The target is the bacterial RNA-binding protein KhpA: MEDLLNTLIEPLVSDIKKIAIKRQEQEGGIKFTVNVPKEDIAKVIGKEGKMVKAIKNLLKIRAVKENKFVTLEIEEA

The starting binder, our first template, is an antibody Fv: VH: EVQLVQSGAEVKKPGSSVKVSCKASGGSSSDFSLSWVRQAPGQGLEWMGGIYPEFNYKNYAQKFQGRVTITADESTSTAYMELSSLRSEDTAVYYCARHSDDDYTSVSWGQGTLVTVSS VL: NFMLTQPHSVSESPGKTVTISCTRSSGSDIDDDVYWYQQRPGSAPTTVIYRDDKRPSGVPDRFSGSIDSSSNSASLTISGLKTEDEADYYCQSYADYSIKYVFGGGTKLTVL

Structure prediction before any mutation:
């Protein structure tokens, strides 16, 4: 799932090396926190929040195959 | 289908703070963004900021940066907007507006909260 | 950074048709994120059109929305005008890459 997150975020940001992904195991699920620089966070969110929703929906598809639910948070660096 | 009910009108002195609440009820959905919009007497609609609670994301208009704080409490389905260092120019009706991420759900508006700042 | 420009006022007779324009100044083309709000004096805004051309439940079909890509504008059309349609009308879109609203300046509709 982290590999998918990196693939989806890379074209949206100026420097993928500045993106940090934190994975936390929870009961029955996984929480991802993506730390994004201020200059890029709006692109990750997208117009009307559509980009971040699309990213989450793709993560949900992958998580269903692993019988887990997923939550996604976006954090400004 | 979602109904937004805001807290009652307030009269404030310059330099104080106000906190307005917006409680959602009916047709519950966790996937939404909520904005605070104000309208001064005889003026148009002005966006103050918004929150997307699912992703823990907030964005404030530059004009209000440093004076406004927007929060949400998922357990009570209530959002809050706090505006500090009030001035007479902050006299306005404050609205919450809620977008769902569902293509078939319209935007819901609260009834508005009049905040009067008098010296 | 863009603006939405609306005429300050429009007027028309009962039973006629009026069109209120909302023109995007720059940036990306106007697209599927235009919203129209009706506001009567002393009342909260209510949504009459969402996502360019969709009507919420309870909004009469004499209200319609459209996009004109060639002029980078949205339009609200009200046919069969009634006196209760007299209100301020606002268009709204989202800023690029954001959950920020961009409002038009509003149009006062008078029905005479």
């Amino acid at each position: 799932m982290e590999d998918l997150l990196n693939t989806l975020i890379e074209p949206l940001v100026s420097d993928i090396k500045k993106i940090a992904i934190k994975r936390q195991e929870q009961e029955g699920g996984i929480k991802f926190t993506v730390n994004v620089p201020k200059e890029d966070i709006a692109k990750v969110i997208g117009k009307e929040g559509k980009m971040v929703k699309a990213i989450k929906n793709l993560l949900k598809i992958r998580a269903v195959k692993e019988n887990k639910f997923v939550t996604l948070e976006i954090e400004e660096a | 289908e979602v109904q937004l009910v805001q807290s009652g009108a307030e009269v404030k002195k310059p330099g104080s703070s106000v906190k307005v609440s917006c409680k959602a009820s009916g047709g519950s959905s966790s996937d939404f963004s909520l904005s605070w919009v104000r309208q001064a007497p005889g003026q148009g609609l002005e966006w103050m900021g918004g929150i997307y609670p699912e992703f823990n994301y907030k964005n404030y208009a530059q004009k209000f940066q440093g004076r406004v704080t927007i929060t949400a409490d998922e357990s009570t389905s209530t959002a809050y907007m706090e505006l500090s260092s009030l001035r007479s120019e902050d006299t306005a009706v404050y609205y919450c507006a809620r977008h769902s991420d569902d293509d078939y759900t319209s935007v819901s508006w609260g009834q508005g909260t009049l905040v009067t700042v008098s010296s | 950074n863009f603006m939405l420009t609306q005429p300050h006022s429009v007027s028309e007779s009962p039973g006629k048709t009026v069109t209120i324009s909302c023109t995007r100044s720059s940036g990306s083309d106007i697209d599927d994120d235009v919203y129209w709000y009706q506001q009567r004096p002393g009342s909260a805004p209510t949504t009459v059109i969402y996502r360019d051309d969709k009507r919420p439940s309870g909004v009469p079909d004499r209200f319609s929305g459209s996009i004109d890509s060639s002029s980078n504008s949205a339009s609200l059309t009200i046919s069969g005008l009634k006196t209760e349609d007299e209100a301020d009308y606002y268009c709204q879109s989202y800023a690029d890459y954001s959950i920020k609203y961009v409002f038009g300046g509003g149009t006062k509709l008078t029905v005479l």

Numbering runs sequentially along each chain, and residues without a heavy-chain or light-chain label are the target's. The site combines hydrophobic helix residues (Ile41, Ala42, Ile45, Val52), the basic Lys53 and Lys56, a strand from Leu72 to Ile74, and a loop carrying Lys47 and Glu48. Every structure and binding effect described here is computed, not measured.

The first mutant combines heavy-chain E54N and F55G with light-chain D31E and Y35N. Heavy-chain Glu54 pairs with Lys56, while heavy-chain Phe55 rests against Val52, Lys53, Lys56 and Leu72 and bonds backbone to backbone with Ile74. Light-chain Asp31 pairs with Lys47, and light-chain Tyr35 hydrogen-bonds to Glu48. What follows for predicted binding is impairment. No reliable pose emerges, perhaps partly because glycine offers no side chain to bury.

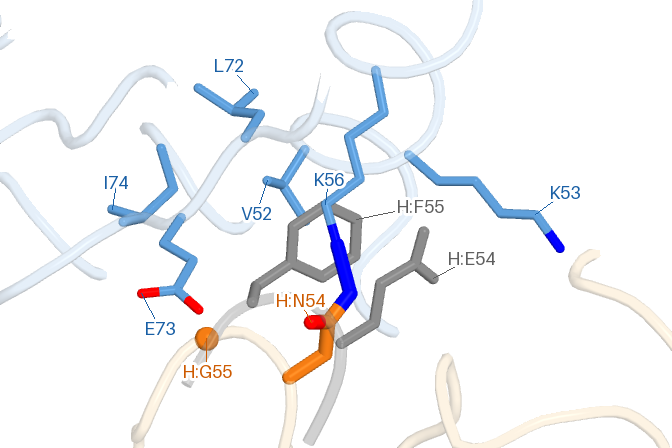
Heavy-chain F55G and E54N near Val52, Lys56 and Ile74, with old side chains gray, new ones orange and target residues blue. Each close-up shows one of several predicted models, with close polar atoms joined by dashes; the text goes by what most predictions agree on, which may be fewer bonds.

Next come heavy-chain D31E, Y52I and Y57F with light-chain D29I. Neither aspartate has a steady partner; heavy-chain Tyr52 touches Gly49, and heavy-chain Tyr57 lies on Ile41 and Ile45. The modelled grip is greatly tightened, and this becomes the template. In a shifted pose, heavy-chain Phe57 also reaches Ile74, heavy-chain Ile52 grazes Ile45, and heavy-chain Phe32 settles onto Glu48 and Gly49. Light-chain Asp31 trades its Lys47 salt bridge for a backbone hydrogen bond. Shedding a hydroxyl plausibly suits the isoleucine cluster, though no replacement is tested alone.

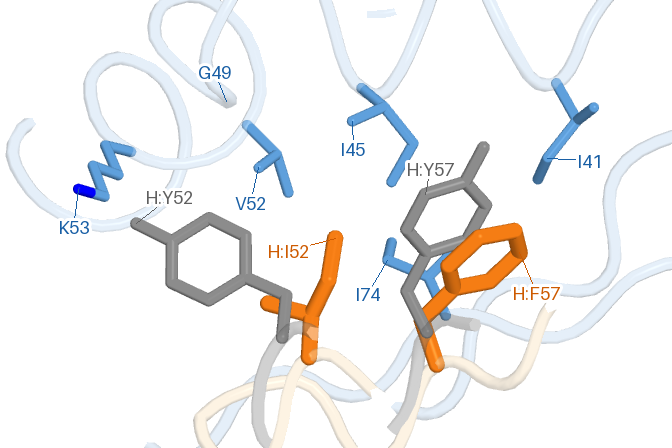
Heavy-chain Y57F and Y52I beside Ile41, Ile45, Gly49 and Ile74.

Heavy-chain F32Y and F57L are tried with light-chain D96L and Y97W. Heavy-chain Phe32 covers Glu48, Gly49 and Lys53, and heavy-chain Phe57 the isoleucines. Light-chain Asp96 brushes Ala42, while light-chain Tyr97 lies along Ala42, Gly46 and Lys47. Due to these replacements, the computed interaction is severely undermined. The pose moves: heavy-chain Tyr32 disengages, heavy-chain Leu57 misses Ile41, and the tryptophan sits over toward Val52 and Lys53. The larger rings may not fit the previous arrangement.

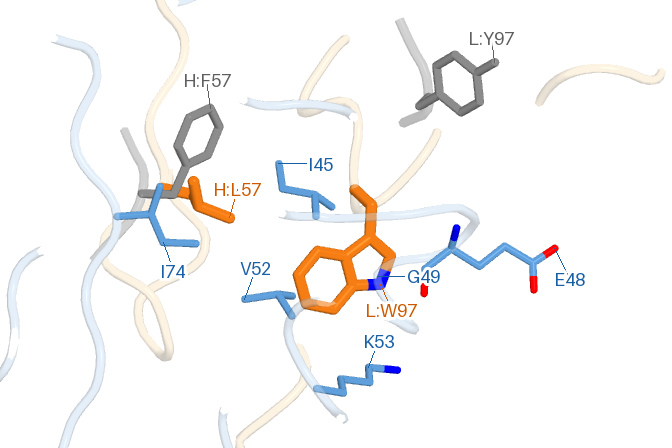
Light-chain Y97W and heavy-chain F57L near Ile45, Glu48, Val52 and Ile74, with the old binder overlaid on the new pose.

Heavy-chain F32W and E54D alter the ring on Glu48, Gly49 and Lys53 and the acid paired with Lys56. They make the Fv bind worse in the prediction. Tryptophan finds no steady contact, and aspartate only skims Lys56 and Leu72. The ring is probably too bulky, and the shorter acid may reach its partner less easily.

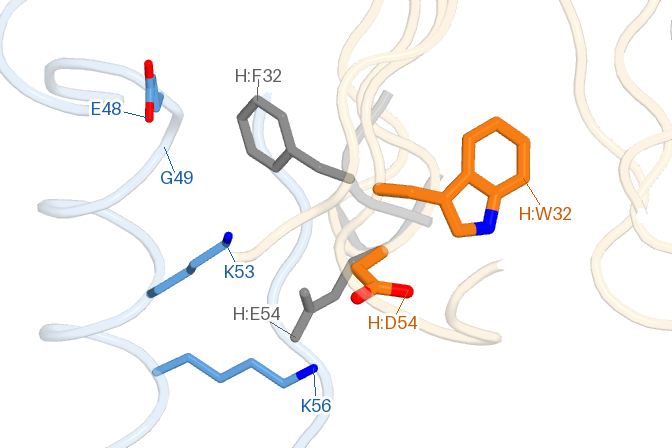
Heavy-chain F32W and E54D with Glu48, Gly49, Lys53 and Lys56.

The binder is changed by heavy-chain F55Y and N56H, where phenylalanine sits between helix and strand and asparagine touches Glu73. The expected consequence is a large loss of binding. Tyrosine keeps the Ile74 backbone bond but loses Lys53 and Leu72, while histidine adds a hydrogen bond to Glu73. A hydroxyl may disturb the ring's seating more than that bond repays.

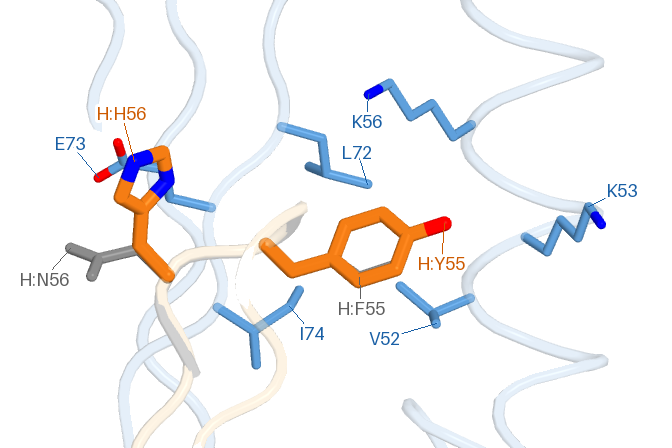
Heavy-chain F55Y and N56H among Val52, Lys56, Leu72 and Glu73.

Another mutant carries heavy-chain F32Y, E54D and Y104N with light-chain Y97D. The original aromatics all touch the Gly46 to Gly49 stretch, heavy-chain Tyr104 at Glu48, and the glutamate pairs with Lys56. The predicted grip is greatly loosened. In the shifted pose, heavy-chain Asp54 does reach Lys56, but heavy-chain Tyr32 and Asn104 lack steady contacts and light-chain Asp97 keeps only Ala42. Lost aromatic cover over the loop is a likely cause.

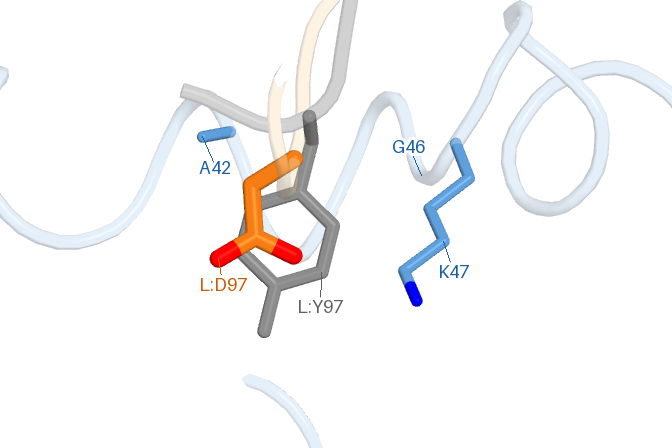
Light-chain Y97D beside Ala42, Gly46 and Lys47.

Heavy-chain F32N and E54Q put amides in place of the ring on Glu48, Gly49 and Lys53 and the acid facing Lys56. With them, the modelled interaction is undermined. Asparagine disengages, glutamine holds Lys56 through a hydrogen bond, and light-chain Ser98 loses its bond to the Glu48 backbone. Reduced packing and weaker charge attraction could both contribute.

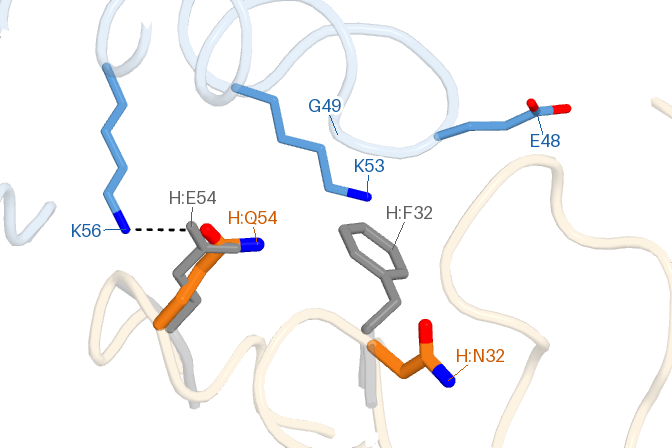
Heavy-chain E54Q and F32N with Glu48, Gly49, Lys53 and Lys56.

Now take heavy-chain E54W and F55L with light-chain D33N and Y97W. The heavy-chain positions supply the Lys56 salt bridge and the ring between helix and strand. Light-chain Asp33 sits near the like-charged Glu48, and light-chain Tyr97 covers Ala42, Gly46 and Lys47. This mutant is predicted to bind far worse. The asparagine hydrogen-bonds to Glu48 and both tryptophans find contacts, but the original salt bridge goes, leucine misses Lys53 and Lys56, and heavy-chain Phe57 leaves Ile74. Disrupted heavy-chain packing probably outweighs any gain.

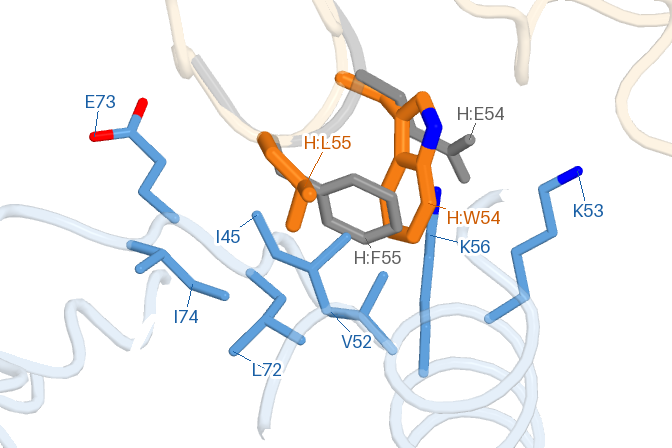
Heavy-chain F55L and E54W near Val52, Lys53, Lys56 and Leu72.

Heavy-chain F55D and Y104H change the ring against Val52 and Leu72 and the ring against Glu48. Severe impairment of computed binding follows. The complex has no dependable pose to inspect, though burying a carboxylate against hydrophobic side chains should be costly.

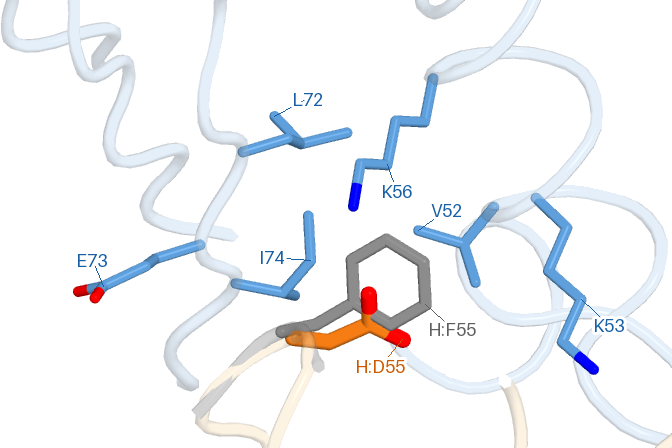
Heavy-chain F55D superposed on the template's pose, near Val52, Lys56 and Leu72.

The binder is altered by heavy-chain D101E and light-chain S98Q, where aspartate pairs with Lys53 and serine bonds to the Glu48 backbone. Its predicted grip stays about as it was, and the template is kept. Glutamate preserves the salt bridge, glutamine merely brushes Glu48, and light-chain Asp31 loses its bond to Lys47. The contacts do not explain why these losses cost so little.

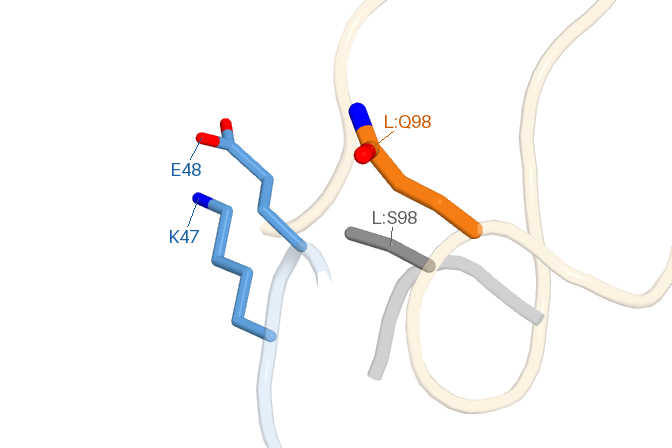
Light-chain S98Q beside Lys47 and Glu48.

Heavy-chain F32Y and Y104N join light-chain Y97D and S98L, replacing the aromatics around the target's loop and the serine bonded to its backbone. The computed interaction is badly undermined as a result. The pose shifts, neither new heavy-chain residue holds a contact, and both light-chain ones only graze Ala42. Too little seems left to hold the loop.

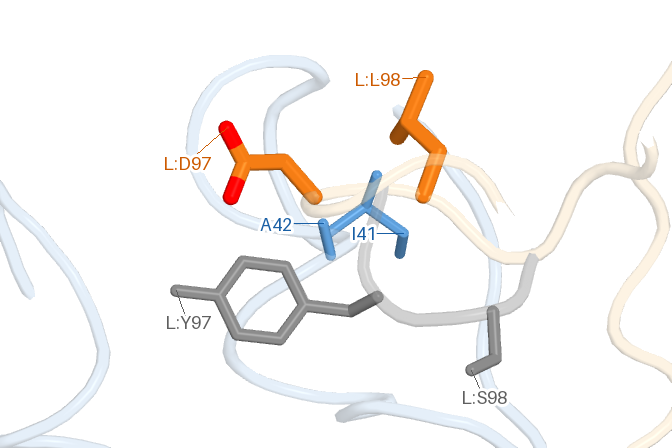
Light-chain S98L and Y97D near Ile41 and Ala42, with the old binder overlaid on the new pose.

Light-chain D33E and D96G replace the acid near Glu48 and the acid brushing Ala42. They make the modelled binding far worse. Glutamate still faces a like charge, and glycine skims Lys47. New salt bridges form elsewhere, but heavy-chain Phe32 leaves Glu48 and Gly49 and heavy-chain Phe57 leaves Ile74. Persistent repulsion and a more flexible antibody loop may unsettle that packing.

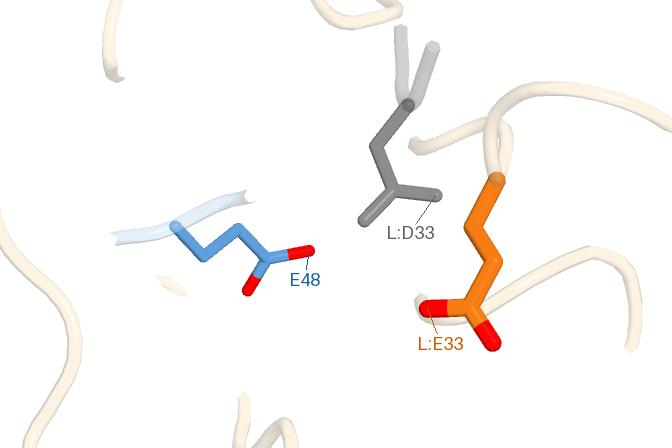
Light-chain D33E beside Glu48.

Heavy-chain D103E and light-chain D33N change, respectively, an aspartate with no steady contact and the one near Glu48. What follows for predicted binding is enhancement, and this mutant becomes the template. Heavy-chain Glu103 remains unengaged, while light-chain Asn33 hydrogen-bonds to Glu48. Turning repulsion into a bond is the likelier explanation, although the replacements are not separated, and the same asparagine does not rescue the earlier tryptophan-bearing mutant.

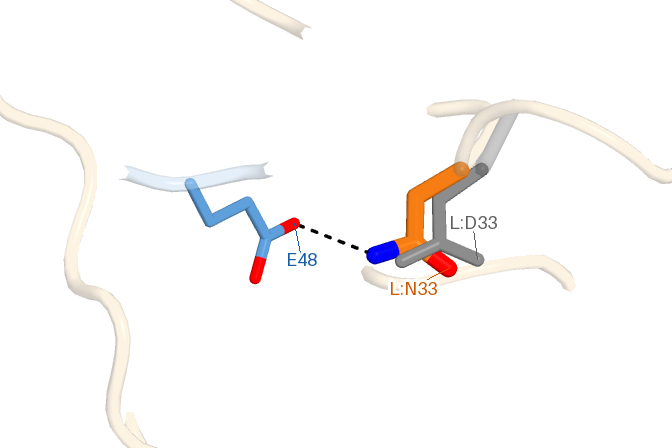
Light-chain D33N beside Glu48.

Light-chain D31G, N33S, Y97D and I99P come together. In that order, the old residues make a backbone bond with Lys47, bond to Glu48, cover Ala42, Gly46 and Lys47, and touch Ala42 and Ile45. The expected grip is sharply loosened. Glycine and aspartate make only glancing contact, serine has no steady partner, and proline keeps just Ala42. Light-chain Ser98 also lets go, suggesting a broad loss of hold on the loop.

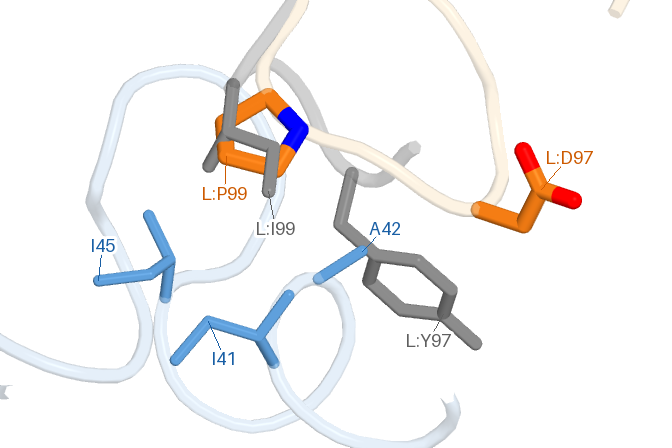
Light-chain Y97D and I99P near Ile41, Ala42 and Ile45, with the old binder overlaid on the new pose.

Heavy-chain F55N and light-chain D96M replace the ring between helix and strand and the aspartate at the edge of Ala42. Due to this pair, the predicted interaction is strongly undermined. No trustworthy pose results, as in the mutants with glycine or aspartate at heavy-chain 55, which points toward the missing ring.

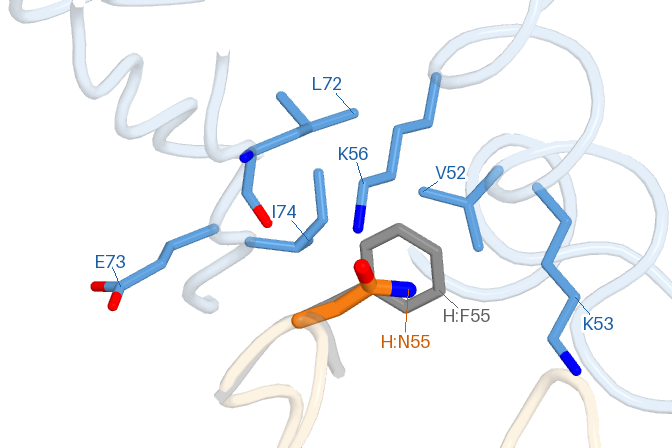
Heavy-chain F55N superposed on the template's pose, near Val52, Lys56 and Leu72.

The best design carries heavy-chain D31E, Y52I, Y57F and D103E with light-chain D29I and D33N. It has a confidently modelled interface and is predicted to bind far better than the starting Fv.

Its sequence is: VH: EVQLVQSGAEVKKPGSSVKVSCKASGGSSSEFSLSWVRQAPGQGLEWMGGIIPEFNFKNYAQKFQGRVTITADESTSTAYMELSSLRSEDTAVYYCARHSDDEYTSVSWGQGTLVTVSS VL: NFMLTQPHSVSESPGKTVTISCTRSSGSIIDDNVYWYQQRPGSAPTTVIYRDDKRPSGVPDRFSGSIDSSSNSASLTISGLKTEDEADYYCQSYADYSIKYVFGGGTKLTVL

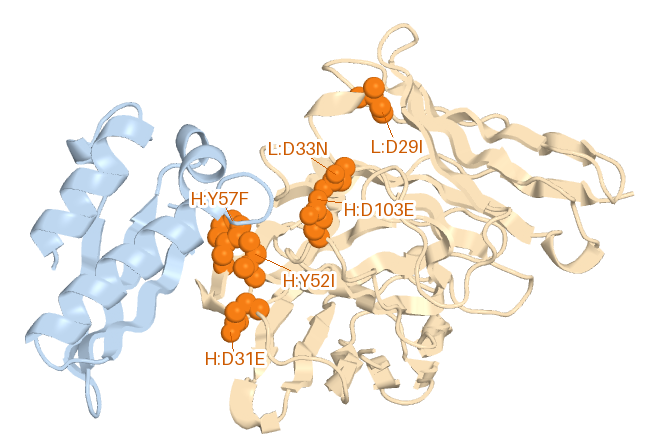
The whole final complex, with the target pale blue, the binder pale orange and side chains that differ from the start as orange spheres.

Against KhpA, the predictions favor a hydrophobic core of phenylalanines: heavy-chain 55 against Val52, Lys53, Lys56 and Leu72, its backbone bonded to Ile74, and heavy-chain 57 on Ile41, Ile45 and Ile74. Beside them they favor glutamate at heavy-chain 54 for Lys56 and either acid at heavy-chain 101 for Lys53. The favored light chain holds the loop and adjoining helix with its Tyr97, Ser98 and Ile99, and meets target Glu48 with its Arg51 and a neutral hydrogen-bond donor, Asn33.

Because replacements always come in groups, the cautions are inferences. The predictions disfavor an acid at light-chain 33, tryptophan or aspartate at light-chain 97, and tyrosine, tryptophan or asparagine in place of heavy-chain Phe32. Above all, they disfavor giving up heavy-chain Phe55, where even the mutants carrying tyrosine or leucine fare far worse.